The starting design is an antibody Fv that sits against a PemK-like protein, spanning a loop, a neighboring strand and a helical surface. All effects on binding are predictions from evaluating modelled interfaces, so neither structures nor outcomes are measured.

Target sequence: MAIREHPAQGTILVCDFDSSFKVPEMVKSRCVVVLSPKISGRPGLCTVVCLSTTDPDPVMSYHCRLDIDPPLPKPWMSSGVWVKGDMLYTVGFHRLNLLRLGKDRVGKRLYRWDTLAADQMQEVNACVLNGLGLGRLTRHL

Starting design: VH: QVQLVQSGAEVKKPGASVKVSCKASGYTEKLKVYHWVRQAPGQGLEWMGYIEAKSGRAKYNEKFKGKATMTSDTSASTAYMELSSLRSDDTAVYYCARYLRVIVGMDYWGQGTTVTVSS VL: DIVMTQSPSTLSASVGDRVTITCKASQSDFYNLAWYQQKPGKAPKLLISDADYLESGVPSRFSGSGSGTEFTLTISSLQPDDFATYFCQQSNALPPTFGQGTKLEIK

Computed backbone of the complex, before any changes:
Amino acid sequence: MAIREHPAQGTILVCDFDSSFKVPEMVKSRCVVVLSPKISGRPGLCTVVCLSTTDPDPVMSYHCRLDIDPPLPKPWMSSGVWVKGDMLYTVGFHRLNLLRLGKDRVGKRLYRWDTLAADQMQEVNACVLNGLGLGRLTRHL
Amino acid sequence: QVQLVQSGAEVKKPGASVKVSCKASGYTEKLKVYHWVRQAPGQGLEWMGYIEAKSGRAKYNEKFKGKATMTSDTSASTAYMELSSLRSDDTAVYYCARYLRVIVGMDYWGQGTTVTVSS
Amino acid sequence: DIVMTQSPSTLSASVGDRVTITCKASQSDFYNLAWYQQKPGKAPKLLISDADYLESGVPSRFSGSGSGTEFTLTISSLQPDDFATYFCQQSNALPPTFGQGTKLEIK
């Protein structure tokens, strides 16, 4: 269930923000995008950015909308999501689970393995930079 | 390079509607998001909203909800904005524009479409 | 909405003058701020992004500065082609909002 190896950048995962997290931090189980690469000498940690199905009001420079194909499954059930570029977390693998897509014809559990497209990752990175107050760097992406 | 070509000037009576078009062309990629900006005579610039070409999703400035309807035709690389129930204070130049990467600035503008509403 | 206030509304100057236009934002200390030039009957032209980044093809006599809530556009030696209306714009939050404009006229 929990990941055992660092996934590729741009992988969509489910992060468990359990009772140790409190509003206004991210809470509950949320979809996230992997930002960090695998770093030699840093086992068991992954830096992620949160996704939300809720429209931000107002929309800020650290928000961007992604079209997700195939759509996110239950309970999110959405073909579009917002990146919350101000909500970055470095968490242990025990909090990170592969996104379940259902089962194949023989009942084997399917998981989402594909990454966001390169242009989508550029938008994610821009949102994160804006969330860090580093918006000047977005022109170099 | 991106080029935005808008439909021609329109003269309308109060109560009518008008549909302005904005066609994108260029050699590298189709435009993903079209922004619309209005400029009343002798006035400043007002952002009206945007349309995402592929999804058809629009975000409107609250001021223009119910007045403007934005649509797109991805196969034609064209965005449209329809203004309904026209009044004299809808007289303006309407621009389409590209925002370069998440709120950097509007680096390409259409030539503008003048809409005149008079009885 | 973030209100952008420009000053002055009208500025009379001669070729060769140094001119400065000010833009004040109603909120926040870090902004993606742009400056546009607009001539009669034409679409606006982006001059400066990110408060101080000169866009490609814009003459080096144009410069931008500022941070927080106060920003300036400076033309170091005014040329005939520079007589136009100038707008600032914040692009940090939707809706993006423009200053009311500064008309730069020949004296």
């Amino acid at each position: 269930m929990a990941i055992r190896e660092h996934p590729a950048q741009g992988t969509i995962l489910v992060c468990d923000f359990d009772s140790s997290f409190k509003v206004p931090e991210m809470v509950k189980s949320r979809c996230v995008v992997v930002l960090s690469p695998k770093i030699s000498g840093r086992p068991g940690l992954c830096t992620v950015v949160c996704l939300s199905t809720t429209d931000p009001d107002p929309v800020m420079s650290y928000h961007c909308r992604l079209d997700i194909d195939p759509p996110l499954p239950k309970p999110w059930m959405s073909s579009g999501v917002w990146v919350k570029g101000d909500m970055l977390y470095t968490v242990g693998f025990h909090r990170l689970n592969l996104l379940r897509l259902g089962k194949d014809r023989v009942g084997k559990r399917l998981y989402r393995w594909d990454t966001l497209a390169a242009d989508q990752m550029q938008e994610v990175n821009a949102c994160v930079l804006n969330g860090l107050g580093l918006g000047r760097l977005t022109r170099h992406l | 390079q991106v080029q935005l070509v808008q439909s021609g000037a329109e003269v309308k009576k109060p109560g009518a509607s008008v549909k302005v078009s904005c066609k994108a062309s260029g050699y590298t990629e189709k435009l993903k998001v079209y922004h619309w900006v209005r400029q009343a005579p002798g006035q400043g610039l007002e952002w009206m909203g945007y349309i995402e070409a592929k999804s058809g999703r629009a975000k409107y400035n609250e001021k223009f909800k119910g007045k403007a309807t934005m649509t797109s035709d991805t196969s034609a690389s064209t965005a449209y904005m329809e203004l309904s129930s026209l009044r004299s204070d809808d007289t303006a130049v309407y621009y389409c524009a590209r925002y370069l990467r998440v709120i950097v600035g509007m680096d390409y503008w259409g030539q503008g479409t003048t809409v005149t509403v008079s009885s | 909405d973030i209100v952008m206030t420009q000053s002055p509304s009208t500025l009379s100057a001669s070729v060769g003058d140094r001119v400065t236009i000010t833009c004040k934002a109603s909120q926040s200390d870090f902004y993606n701020l742009a400056w546009y030039q607009q001539k009669p009957g034409k679409a606006p032209k982006l001059l400066i992004s990110d408060a101080d980044y000169l866009e490609s093809g814009v003459p080096s006599r144009f410069s931008g500065s500022g941070s927080g809530t106060e920003f300036t556009l400076t033309i170091s030696s005014l040329q005939p082609d520079d007589f136009a209306t100038y707008f600032c714009q914040q692009s940090n939050a939707l809706p993006p909002t423009f200053g009311q404009g500064t008309k730069l006229e020949i004296k």

Binder residues are marked HC (heavy chain) or LC (light chain), and unmarked residues belong to the target. Numbering is sequential along each chain and follows no antibody scheme.

At the target loop, LC N92 and LC L94 make backbone hydrogen bonds with S61 and V59, LC A93 rests on M60, and HC V102 and HC I103 lean on S61. At the strand, HC R57 pairs with D67 but lies near the positive R65, while HC E52 lies near the negative D67. At the helices, salt bridges join HC K32 to D119, LC D52 to R136 and LC D50 to R139. Each step makes swaps in the template, the best design so far.

Step 1 is HC E52->P + LC Y53->R. The glutamate sits near D67, and the tyrosine lies against R139. The variant ranks far lower than the template, and no reliable binding pose emerges. Proline may distort CDR-H2, and arginine may be repelled by R139, but the two effects cannot be separated.

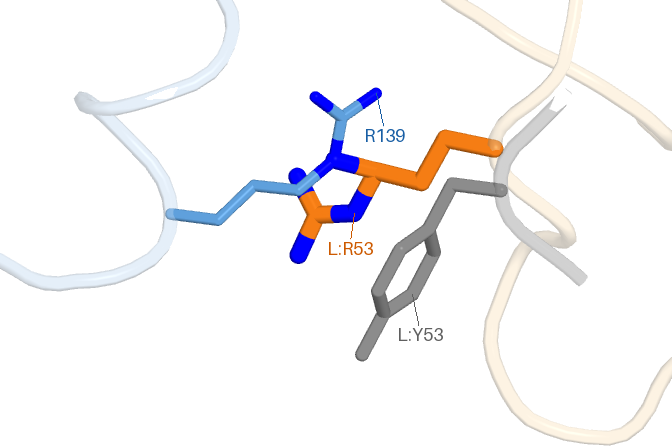
LC Y53->R beside R139, with the old side chain gray, the new one orange and the target blue. Dashes in these pictures mark polar contacts in a single prediction; the text goes by what most predictions agree on, which may be fewer bonds.

Step 2 combines HC I103->Q + LC D52->W, replacing an isoleucine that touches S61 and an aspartate that pairs with R136. The predicted effect is negative, and the variant cannot be placed with confidence. Losing a nonpolar contact, losing a salt bridge or both could be responsible.

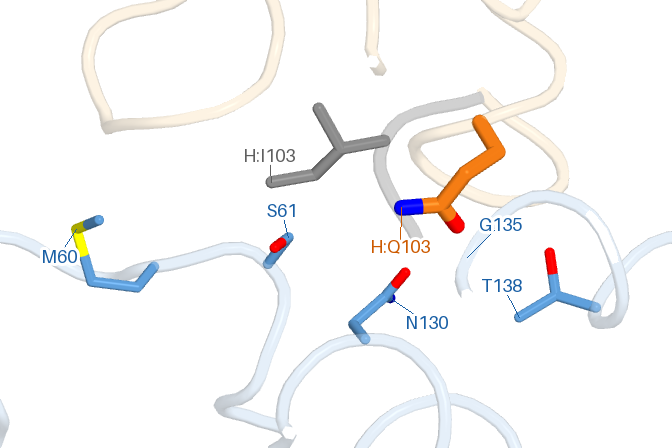
HC I103->Q, laid onto the template's pose, with M60, S61, N130, G135 and T138.

Step 3, HC Y34->F, removes a hydroxyl from a residue with no lasting target contact. The variant ranks about level with the template, which stays. Phenylalanine makes no lasting contact either, so the hydroxyl appears to matter little.

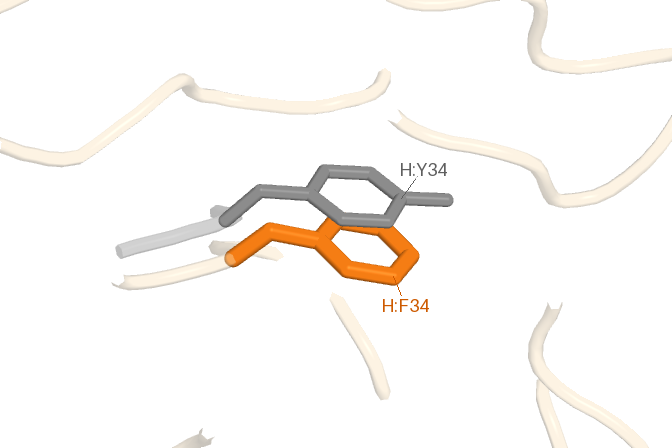
HC Y34->F, with no target residue close enough to draw.

Step 4 is HC R101->Q + HC V102->P + LC N92->I. The arginine grazes Q122, A126 and T138, the valine rests on S61, and the asparagine hydrogen-bonds to S61 through both backbone and side chain. This variant scores far below the template and has no dependable pose. Proline could reshape CDR-H3, and an isoleucine side chain cannot hydrogen-bond, though no single swap can be blamed.

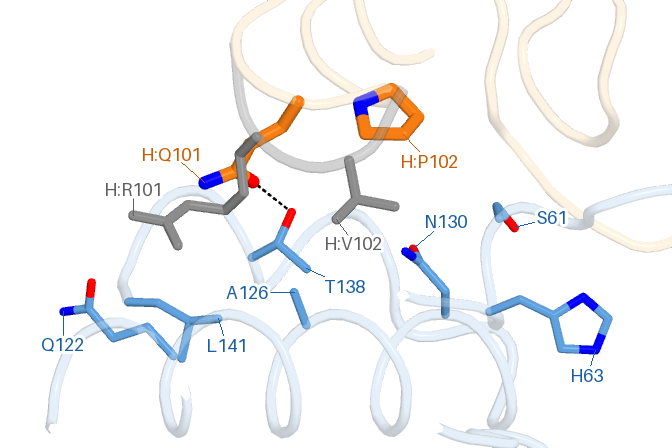
HC R101->Q + HC V102->P among S61, H63, Q122, A126, N130, T138 and L141.

Step 5, HC R57->Y, replaces the arginine that pairs with D67 while pressing against R65. The swap is computed to be strongly favorable and becomes the template. Tyrosine lies against R65 and W82 and hydrogen-bonds to D55, and HC E52 gains a salt bridge with R65. A neutral ring probably suits the flat faces of arginine and tryptophan while removing a repulsion, which would outweigh the lost pairing with D67.

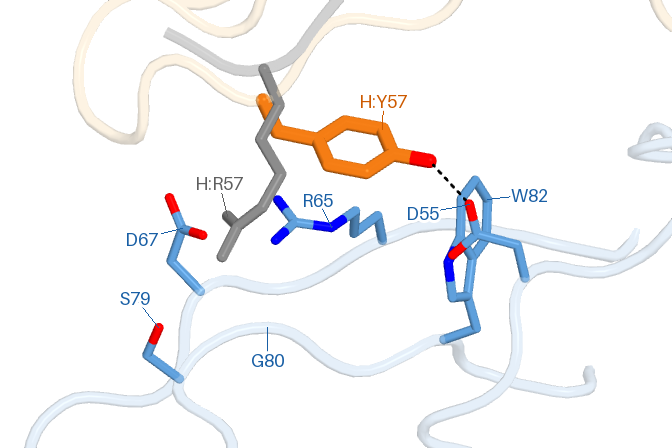
HC R57->Y with D55, R65, D67, S79, G80 and W82.

Step 6, HC Y57->I, exchanges that ring, which touches D55, R65 and W82, for a branched aliphatic side chain. The predicted effect is strongly negative. Isoleucine reaches only R65, and a new salt bridge from HC K32 to E123 does not compensate. Being neutral and hydrophobic is apparently not enough here.

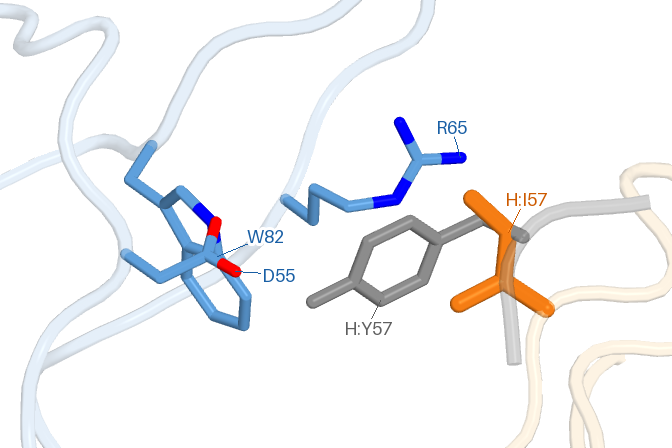
HC Y57->I with D55, R65 and W82.

Step 7, HC Y57->W, offers a larger ring to the same three target residues. The ranking hardly moves, and the template keeps tyrosine. Tryptophan contacts R65 and W82 without the bond to D55, while HC K32 gains contacts with D119 and E123. Across the four residues tried here, an aromatic face that reaches W82 seems to be the useful feature.

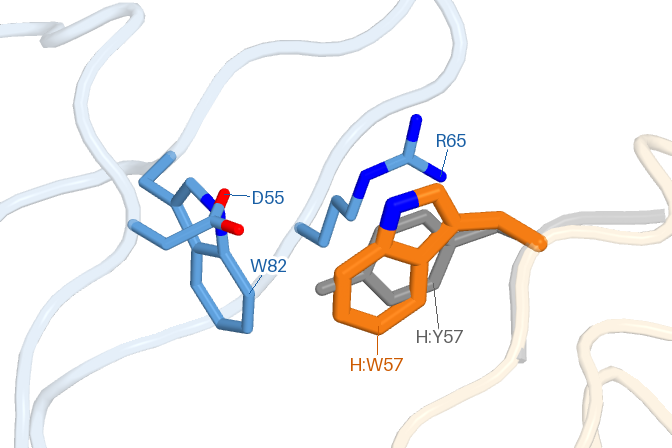
HC Y57->W with D55, R65 and W82.

Step 8 is HC E52->Q + LC S49->E. The glutamate being replaced pairs with R65 near D67, and the framework serine hydrogen-bonds to R139. Together the swaps are predicted to destabilize the complex. HC Q52 trades the salt bridge for hydrogen bonds to R65, and LC E49 finds no steady partner, although HC V102 gains contact with A126. Either loss could explain the result.

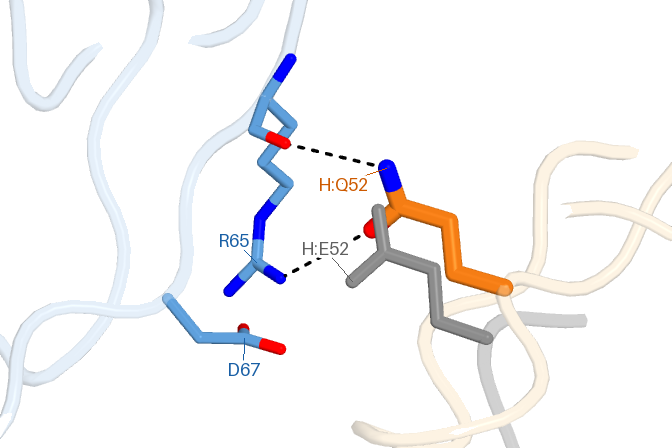
HC E52->Q beside R65 and D67.

Step 9, HC E52->L, changes only the glutamate paired with R65. It is computed to be strongly unfavorable. Leucine still touches R65, and HC S55 gains a hydrogen bond to D67, but the salt bridge is gone. Attraction to R65 therefore seems worth more than any repulsion from D67. The milder loss with glutamine is consistent with hydrogen bonds being a partial substitute.

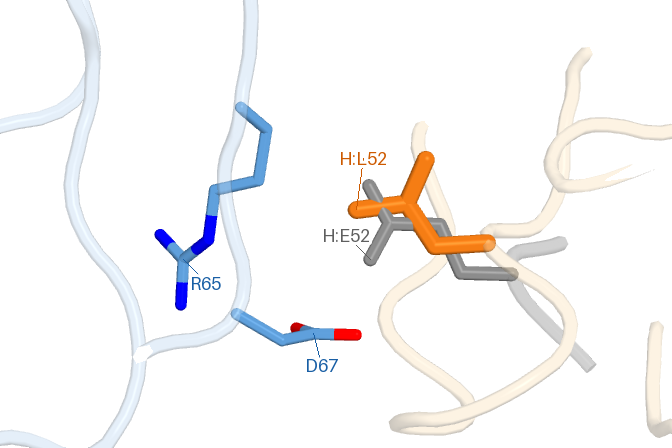
HC E52->L beside R65 and D67.

Step 10, HC D107->Q + LC D29->V, removes two aspartates that have no steady target contact. The variant ranks higher and becomes the template. Neither new residue engages the target. HC K32 shifts its salt bridge from D119 to E123 and bonds to the backbone of R65, while LC S49 loses its bond to R139. The effect may be indirect, through loop shape or overall charge, but the contacts do not settle it.

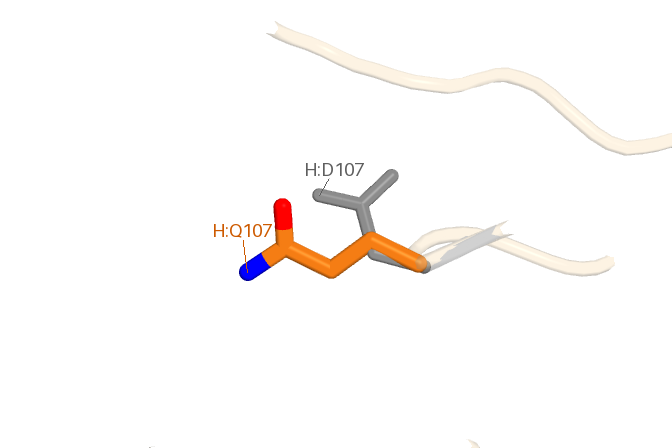
HC D107->Q, with no target residue near enough to show.

Step 11 is HC Y99->T + HC I103->F + LC S91->Y. In the current template, neither HC residue holds a steady contact, and the serine only brushes S61. The predicted effect is positive, and all three swaps are carried forward. HC F103 lies across V59, M60 and S61, while the other two remain largely uninvolved. HC R101 now pairs with E123 and rests on A126, and HC K32 loses its bond to R65. Better coverage of both loop and helix is a plausible reason, with credit going to the whole set.

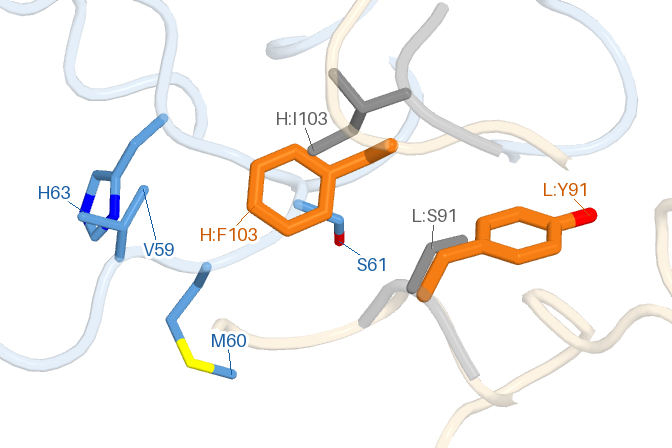
HC I103->F + LC S91->Y with V59, M60, S61 and H63.

Step 12 is HC K32->R + HC S55->D. The lysine pairs with E123 and bonds to the backbone of D119, while the serine skims R65 and D67. The predicted effect is roughly neutral, so the template stands. HC R32 keeps E123 but lacks the backbone bond, and HC D55 pairs with R65 while sitting near the like charge of D67. Gains and costs may cancel.

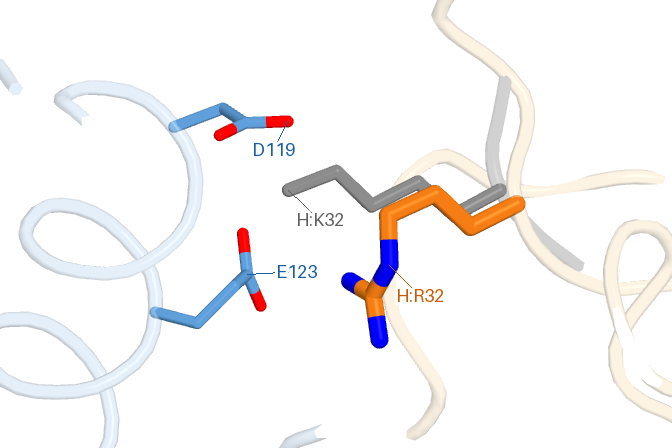
HC K32->R with D119 and E123.

Step 13, LC N92->D + LC A93->S, alters the asparagine bonded to S61 and the alanine resting on M60. The variant scores about even with the template and is not kept. The same contacts persist, probably because both replacements are close in size to the originals and aspartate can still accept a hydrogen bond.

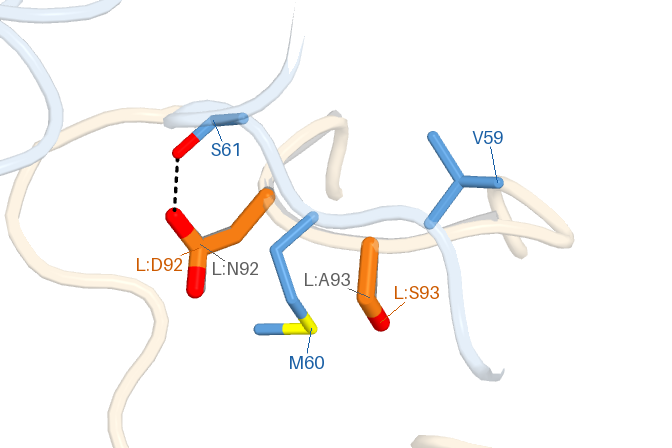
LC N92->D + LC A93->S along V59, M60 and S61.

Step 14 is HC S55->D + HC R101->I + LC N32->D. The serine lightly touches R65 and D67, the arginine engages E123 and A126, and the asparagine hydrogen-bonds to S61 and N130. The variant ranks far lower. HC D55 again pairs with R65, but HC I101 and LC D32 only graze their sites. Since HC D55 was tolerated in step 12, the lost salt bridge and hydrogen bonds are the likelier causes, though neither is isolated.

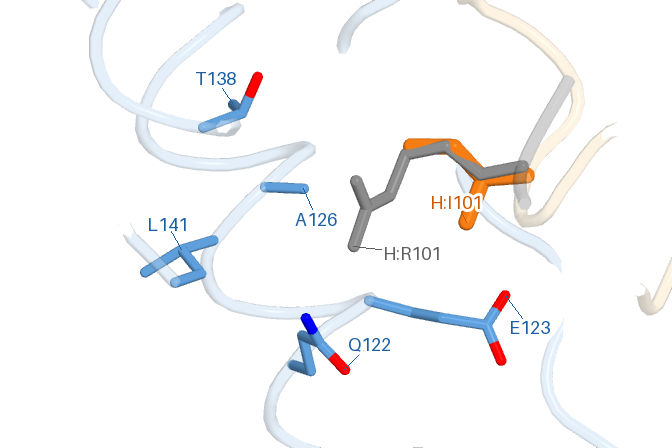
HC R101->I with Q122, E123, A126, T138 and L141.

Step 15 is HC K32->Y + LC A93->I + LC L94->W. The lysine holds D119 and E123, the alanine touches M60, and the leucine lies against V59 and bonds to its backbone. The variant scores below the template. Both LC positions keep their contacts and HC K59 gains one with V59, but HC Y32 only skims D119. Losing the lysine's polar interactions is a plausible cause, although the added LC bulk may contribute.

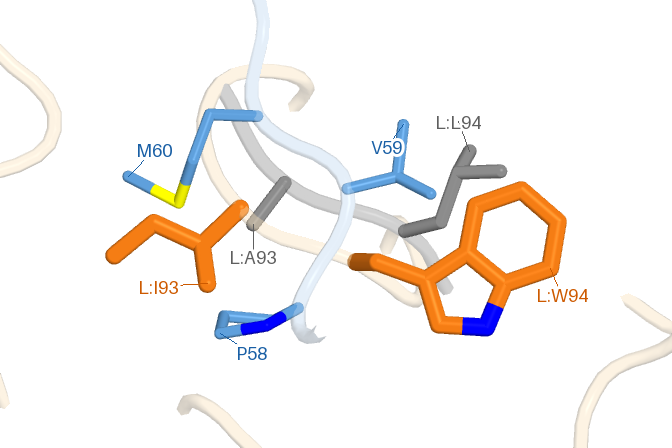
LC L94->W + LC A93->I with P58, V59 and M60.

The best design overall is the template from step 11, which carries HC R57->Y + HC Y99->T + HC I103->F + HC D107->Q + LC D29->V + LC S91->Y. It ranks far higher than the start, and its interface is predicted with confidence.

Final design: VH: QVQLVQSGAEVKKPGASVKVSCKASGYTEKLKVYHWVRQAPGQGLEWMGYIEAKSGYAKYNEKFKGKATMTSDTSASTAYMELSSLRSDDTAVYYCARTLRVFVGMQYWGQGTTVTVSS VL: DIVMTQSPSTLSASVGDRVTITCKASQSVFYNLAWYQQKPGKAPKLLISDADYLESGVPSRFSGSGSGTEFTLTISSLQPDDFATYFCQQYNALPPTFGQGTKLEIK

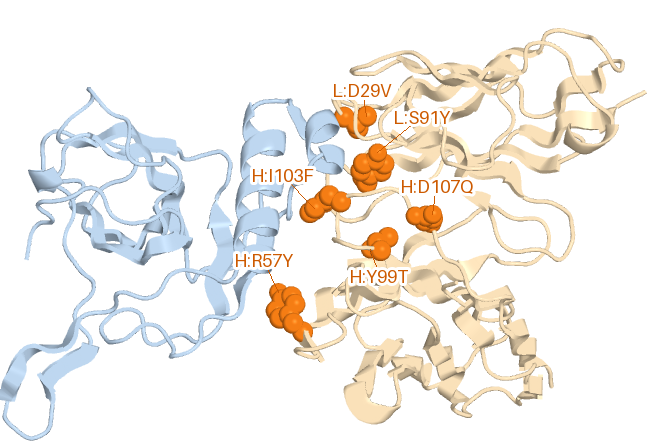
The final complex, with the target pale blue, the binder pale orange and side chains that differ from the start as orange spheres.

At the target's strands, the predictions favor an aromatic residue at HC 57 against R65 and W82, with glutamate at HC 52 to pair with R65. These preferences have the firmest support, because single swaps test them.

Elsewhere the evidence comes from combined swaps and modelled contacts. At the helices, it favors positive side chains at HC 32 and HC 101 facing E123, with LC D50 and LC Y53 against R139 and LC Y31 against R136. At the loop, it favors phenylalanine at HC 103 over V59 to S61, asparagine at LC 32 linking S61 and N130, and asparagine or aspartate at LC 92, with the backbone bonds from LC 92 and LC 94 intact.

The predictions argue against arginine or isoleucine at HC 57 and against removing the charge at HC 52. More tentatively, they disfavor uncharged replacements facing E123, arginine facing R139, and proline at HC 52 or HC 102.